The binder covers a patch on an Actinomycetes sulfurtransferase where neighbouring valines on a helix offer a greasy foothold, with strand residues and charged loops alongside.

The target sequence: MTDITNTTTDTTEPKLVTAAEGADWVRDGAVLIDVRSQPTRERVGGIAGAIVVDRERLPELFGADSPERLAQVHSEEDPIVVVCGSVVGSQPVADWLVEHGHTAVAHVDGGFDAWKAAGQTVTPGTES

The starting design, a 64-residue minibinder: SMIIRILRTIAETLSRILSRILRRILALGFKLGALDSDDPEVRRLIRIFTILYRIRYRIRQLYQ

Folding the sequences together gives this model.
Amino acid sequence: MTDITNTTTDTTEPKLVTAAEGADWVRDGAVLIDVRSQPTRERVGGIAGAIVVDRERLPELFGADSPERLAQVHSEEDPIVVVCGSVVGSQPVADWLVEHGHTAVAHVDGGFDAWKAAGQTVTPGTES
Amino acid sequence: SMIIRILRTIAETLSRILSRILRRILALGFKLGALDSDDPEVRRLIRIFTILYRIRYRIRQLYQ
Repeated sequence: MTDITNTTTDTTEPKLVTAAEGADWVRDGAVLIDVRSQPTRERVGGIAGAIVVDRERLPELFGADSPERLAQVHSEEDPIVVVCGSVVGSQPVADWLVEHGHTAVAHVDGGFDAWKAAGQTVTPGTES
Repeated sequence: SMIIRILRTIAETLSRILSRILRRILALGFKLGALDSDDPEVRRLIRIFTILYRIRYRIRQLYQ
């Protein structure tokens, strides 16, 4: 034998996915989070179906004992898709989630622009 | 061969260091309000980081 580390392979790193792959995750039940700043979302537009997550409050929003914990994330096995403006912003959040026990984490290559270009529903910003 | 492994390790190390520096510069600049994501030069830096990240990600997938 054998493969006693099979359950630990989930913790190595988040998956880098296309917008289409990320949308497949969401269709299959993944929690979609938008970690862009409020000024960016107001200017460029929002992501339909996404929970807005403040990247500065990850322990509060994901901590099991936190009164502010996201109700939509029931366990560490719930898949999560992270979207930011680019991988510059999404990588630290996705890495944090994996480091703190989440077993199914993806983030979207190309961020919001790729998400919108793939035909996913977005809300307009002041510049759209 | 041993030479190929050494070159690969050096390239991965340099890419990781460069990516980390670039991300820290971008993150600090955005936090201080010194960078505008609509600035073409800032967009270029984001693209460079993205390319480096994709390359490192693909390399790590080959060795999993």

At the outset, the binder's second helix makes most of the contacts, running from the target's Val87 and Val88 past Leu16 to Glu13. Each variant alters the best design so far, called the template, and its changes are kept only if it does better. All structures and binding effects here are computed, and it would take experiments to confirm them.

## Leu35 in the loop

Changing leucine 35 to serine is predicted to be helpful, and Ser35 joins the template. Neither side chain holds a steady contact with the target. The binder shifts, giving up the contact of its Leu26 with the target's Val88 and the hydrogen bond from its Gln61 to Glu13. A small polar residue may suit this loop better, but the contacts do not explain the gain.

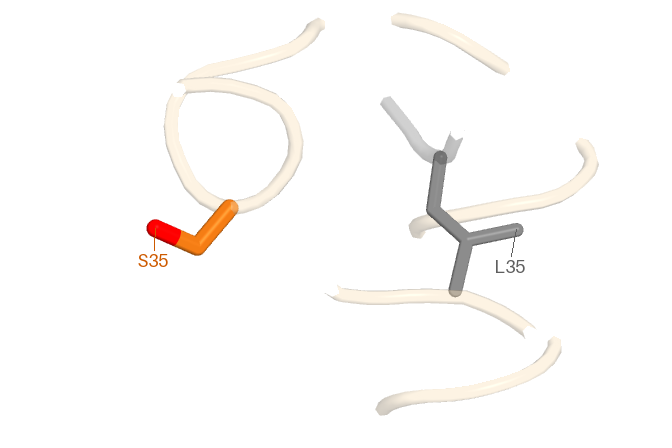
Leucine 35 to serine, with the old side chain gray and the new one orange; target residues, blue in close-ups, are too distant to appear here. Dashes in these pictures mark polar contacts in a single prediction; only those that persist from model to model count as bonds in the text.

## Phe30 and Tyr53

Phenylalanine 30 to tyrosine, together with tyrosine 53 to histidine, is predicted to be harmful. Position 30 loses its contact with the target's Val88. His53 still lies against the target's Leu16, Val87 and Gln91, but it hydrogen-bonds to Gln91 and lets go of His107, perhaps because it is shorter than tyrosine. The binder shifts, and either change could be responsible.

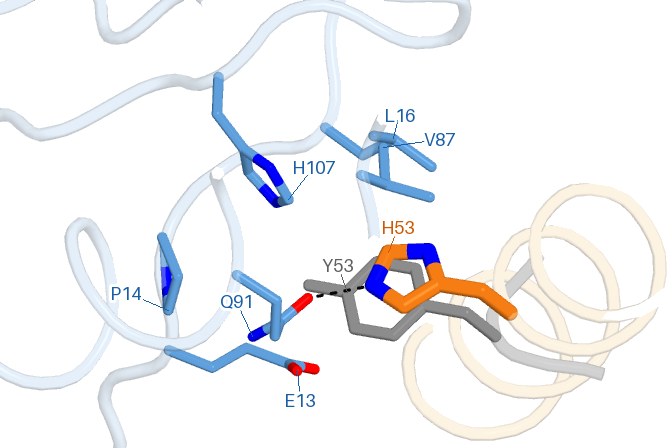
Tyrosine 53 to histidine, near the target's Leu16, Val87, Gln91 and His107.

## Tyr53 and Tyr57

Tyrosine 53 to arginine plus tyrosine 57 to arginine is predicted to be very harmful. The binder can no longer be placed reliably. Both rings rest on the target's Leu16 in the template, with Tyr53 hydrogen-bonding to His107 and Tyr57 to the Leu16 backbone. Flexible, charged arginines probably cannot reproduce that combination of flat surface and well-placed hydroxyl.

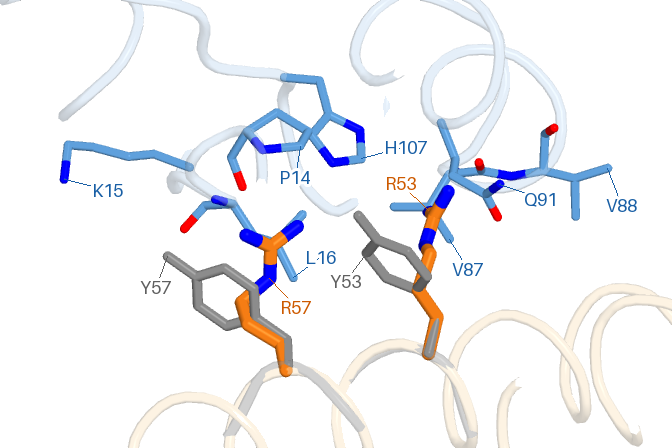
Tyrosines 53 and 57 to arginine, overlaid on the earlier pose beside the target's Lys15, Leu16, Val87 and His107.

## Arg60 on the second helix

The prediction for arginine 60 to aspartate is strongly harmful. A salt bridge with the target's Glu13 gives way to negative charges facing each other, so repulsion is the likely cause. The binder also moves, lifting its Phe49 off the target's Val87 and Val88.

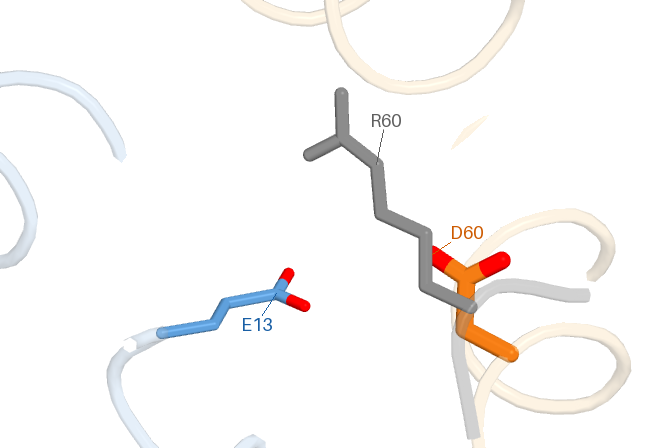
Arginine 60 to aspartate, beside the target's Glu13.

## Phe49 and Tyr57

Combining phenylalanine 49 to valine with tyrosine 57 to leucine is predicted to do serious harm, and no dependable binding position emerges. In the template, Phe49 covers the target's Val87 and Val88, while Tyr57 lies along Glu13, Lys15 and Leu16. The smaller replacements probably fill these spaces poorly, and leucine has no hydroxyl for the Leu16 backbone.

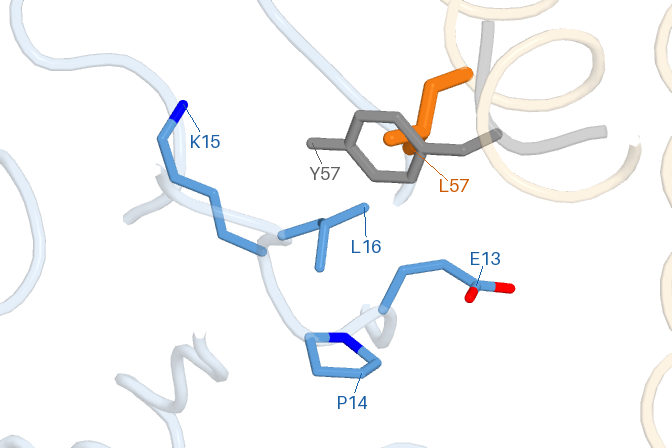
Tyrosine 57 to leucine, with the target's Glu13, Pro14, Lys15 and Leu16.

## Glu12 and Arg24

Glutamate 12 to aspartate, paired with arginine 24 to isoleucine, is predicted to be very helpful, and both enter the template. These first-helix positions have no steady target contact before or after. Elsewhere, the binder's Gly33 gains a backbone-to-backbone hydrogen bond with the target's Ser37, and its Arg56 forms a salt bridge with Glu13. One or both changes may act indirectly, by adjusting how the helices and loop settle.

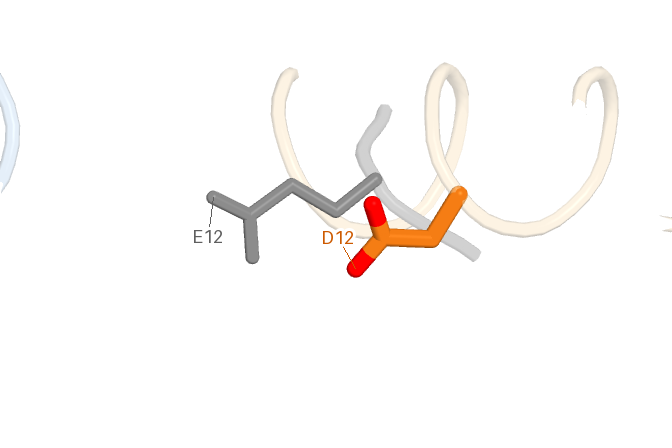
Glutamate 12 to aspartate, with no target residue near enough to draw.

## Ile51 on the second helix

Isoleucine 51 to arginine is predicted to be very harmful. Neither residue engages the target, yet the binder's Gly33 loses its bond to the target's Ser37. Replacing a hydrophobic side chain with a charged one may disturb the binder's own packing.

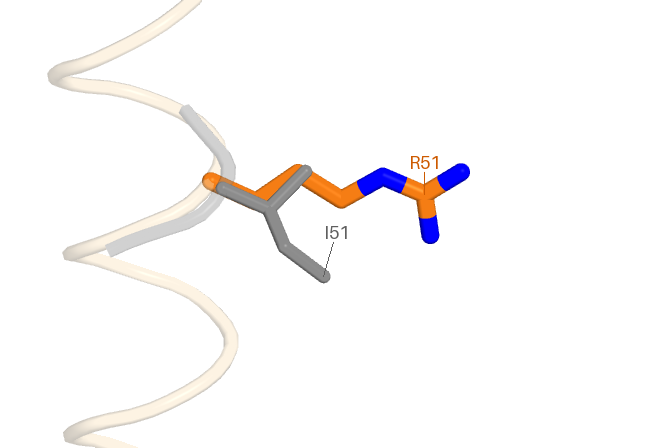
Isoleucine 51 to arginine, with no target residue in range.

## Ile46 on the second helix

Severe harm is predicted for isoleucine 46 to lysine, which leaves the binder's placement uncertain. Ile46 sits against the target's Val88 in the template. Lysine would bring a charge to a nonpolar surface that cannot compensate for it, a likely reason for the setback.

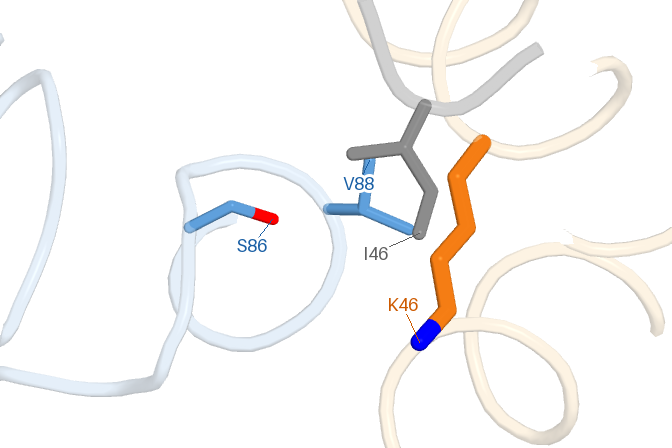
Isoleucine 46 to lysine, near the target's Ser86 and Val88.

## Leu14 on the first helix

Changing leucine 14 to isoleucine is predicted to be highly harmful. Neither residue makes a lasting target contact, but the binder shifts, separating its Leu32, Gly33 and Arg56 from the target's Arg55, Ser37 and Glu13, respectively. Isoleucine branches closer to the backbone than leucine and may fit this helix less comfortably.

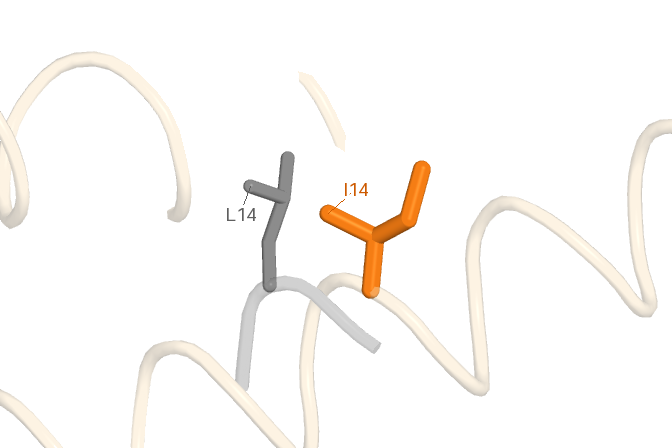
Leucine 14 to isoleucine, with no target residue close by.

## Ser35 and Ile59

Serine 35 to phenylalanine with isoleucine 59 to threonine is predicted to be very harmful. Ser35 grazes the target's Arg36, Thr40, Val44 and Gly85, whereas Phe35 finds no steady partner. Position 59 has none either way. The shifted binder brings its Arg23 onto the target helix, but its loop leaves Arg55 and Ser37, and its Arg56 leaves Glu13.

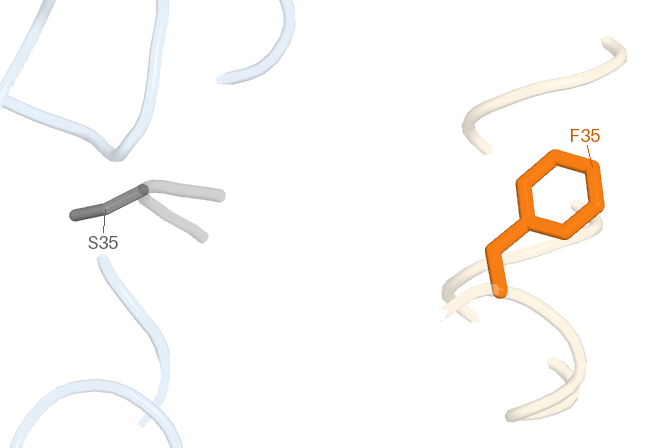
Serine 35 to phenylalanine, with no target residue near enough to show.

## Ala34 in the loop

Alanine 34 to tyrosine comes out as strongly harmful in the prediction. Alanine brushes the target's Ser37, Thr40, Cys84 and Gly85, in a space probably too tight for a ring. Tyrosine gains no stable contact. The binder's Leu26 and Phe30 find new footing, but its Leu32 and Gly33 part from the target's Arg55 and Ser37.

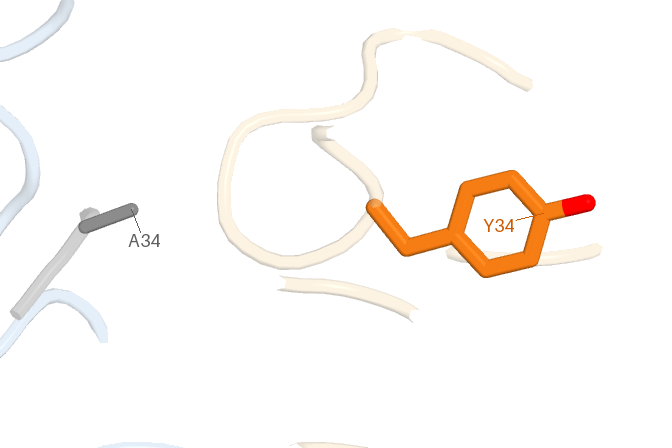
Alanine 34 to tyrosine, with the old binder overlaid on the new pose and no target residue in range.

## Phe49 and Arg60

Phenylalanine 49 to tyrosine and arginine 60 to lysine are together predicted to be very harmful. The local contacts do not explain why: Tyr49 stays on the target's valines and adds a hydrogen bond to Gln91, while Lys60 keeps the Glu13 salt bridge. The cost may lie in the accompanying shift, which breaks the binder loop's links to the target's Arg55 and Ser37.

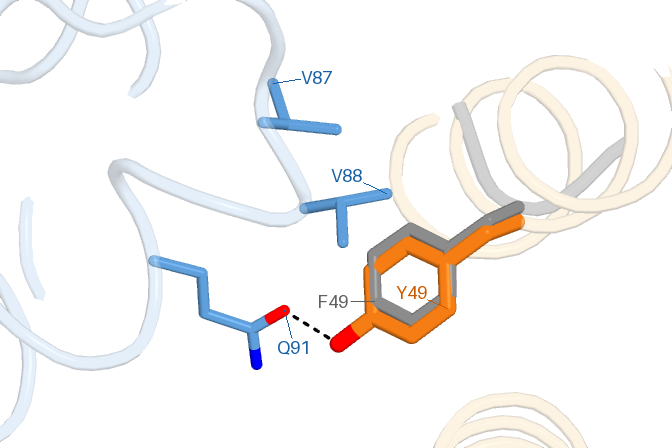
Phenylalanine 49 to tyrosine, with the target's Val87, Val88 and Gln91.

## Ala34 and Gln64

Alanine 34 to tyrosine, now with glutamine 64 to aspartate, is predicted to do great harm. Gln64 only skims the target's Thr11 and Glu13, and neither new residue holds a contact. The binder's loop again loses Arg55 and Ser37 on the target. Since Tyr34 is damaging alone, it could account for this result too.

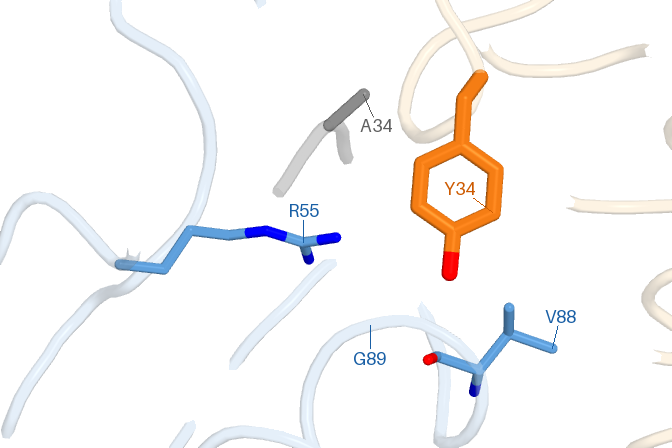
Alanine 34 to tyrosine, with the target's Arg55, Val88 and Gly89.

## Ser35 on its own

By itself, serine 35 to phenylalanine is predicted to be very harmful. The ring reaches the target's Val88 this time, but the binder shifts and its Leu32, Gly33 and Arg56 lose their links to Arg55, Ser37 and Glu13. Serine has now outperformed both leucine and phenylalanine, suggesting that the position prefers something small or polar.

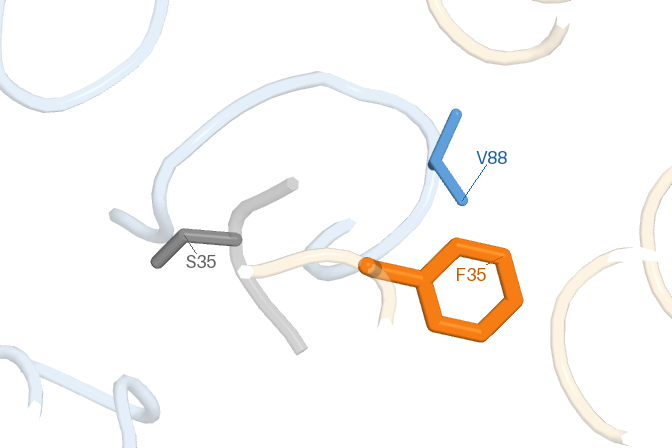
Serine 35 to phenylalanine, beside the target's Val88.

## Phe49 on its own

The change of phenylalanine 49 to asparagine is predicted to be highly harmful. The ring spans the target's Val87, Val88 and Gln91, while asparagine reaches only Val88. A short polar side chain is probably poor cover for this hydrophobic patch. The binder also moves, and its Gly33 loses the bond to the target's Ser37.

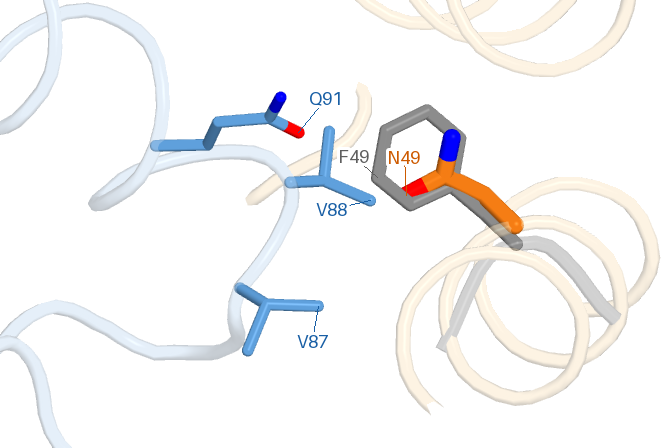
Phenylalanine 49 to asparagine, facing the target's Val87, Val88 and Gln91.

## Leu22 and Asp39

Leucine 22 to phenylalanine plus aspartate 39 to asparagine is predicted to be helpful, and the template takes both. Leu22 only grazes the target's Val88 and Gln91, but Phe22 settles against Val88 and Pro92, and the binder's Ile25 now meets Val88 too. Loop position 39 has no steady contact in either form. Better packing from the first helix is a plausible explanation, though neither change is tested alone.

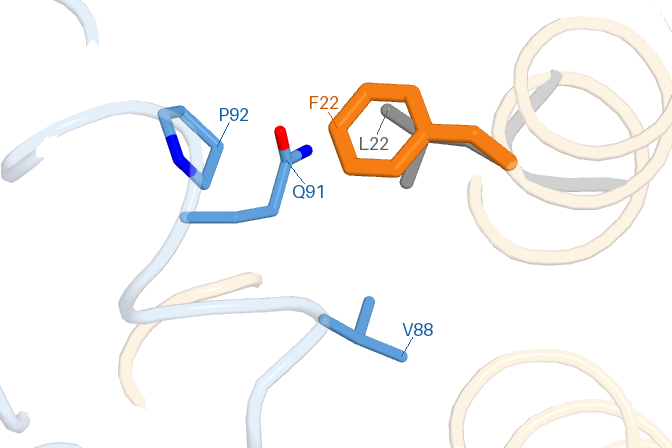
Leucine 22 to phenylalanine, with the target's Val88, Gln91 and Pro92.

## Leu32 and Arg54

Pairing leucine 32 to glutamine with arginine 54 to isoleucine is predicted to be very harmful. Gln32 gives up leucine's contacts with the target's Arg55 and Val88, and the uncharged Ile54 cannot keep the salt bridge to Asp109. Either loss could matter, and the shifted binder also drops its backbone bond to the target's Ser37.

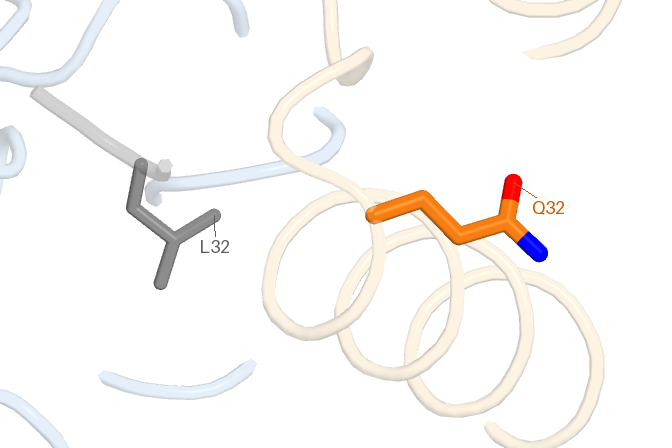
Leucine 32 to glutamine, with no target residue close enough to appear.

## Leu32 and Gly33

For leucine 32 to tryptophan with glycine 33 to histidine, the predicted effect is strongly harmful. Trp32 stays on the target's Arg55 and adds a backbone hydrogen bond there, but leaves Val88. His33 merely brushes the target's Ser37, where glycine forms a bond. The added bulk may push the binder aside, as its Phe22 comes off Pro92 and its Ile25 off Val88.

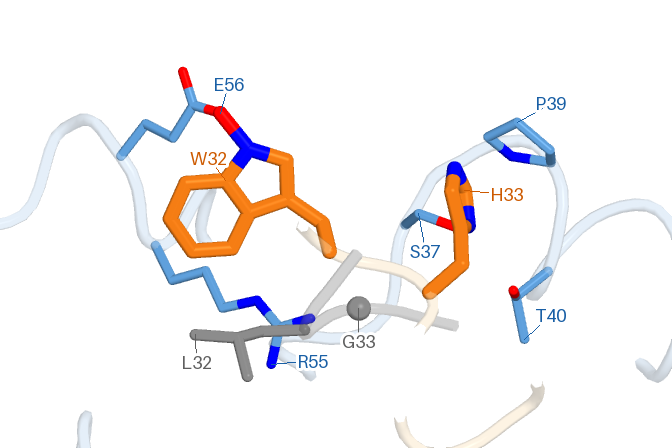
Leucine 32 to tryptophan and glycine 33 to histidine, near the target's Ser37, Thr40 and Arg55.

## What this target wants

The best design overall is: SMIIRILRTIADTLSRILSRIFRIILALGFKLGASDSDNPEVRRLIRIFTILYRIRYRIRQLYQ

It carries Asp12, Phe22, Ile24, Ser35 and Asn39, and is predicted to be far better than the start, with a confidently modelled interface.

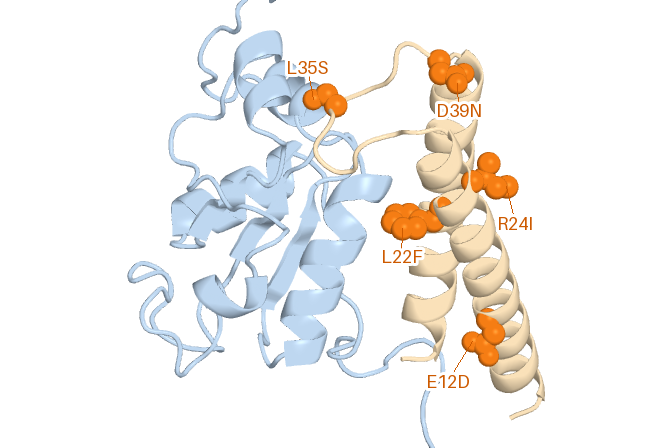
The final complex, with the target pale blue, the binder pale orange and the side chains that differ from the start as orange spheres.

The predictions favor hydrophobic cover for the target's Val87 and Val88, supplied by the binder's Phe22, Ile25, Leu32, Ile46 and Phe49, with Thr50 alongside. Next to that patch, they favor tyrosines at binder positions 53 and 57, which lie on the target's Leu16 and hydrogen-bond to His107 and the Leu16 backbone. The target's acidic edge is best met with positive charge: Arg54 for its Asp109, and Arg56 and Arg60 for its Glu13.

In the binder's loop, the predictions favor small residues at positions 33 to 35, with Gly33 bonding to the backbone of the target's Ser37. They argue against bulk in that stretch, charged or small polar replacements at 46 and 49, and an acid at 60. Even Leu14 and Ile51, which have no steady target contact, are best preserved, probably because they help hold the binding surface in shape.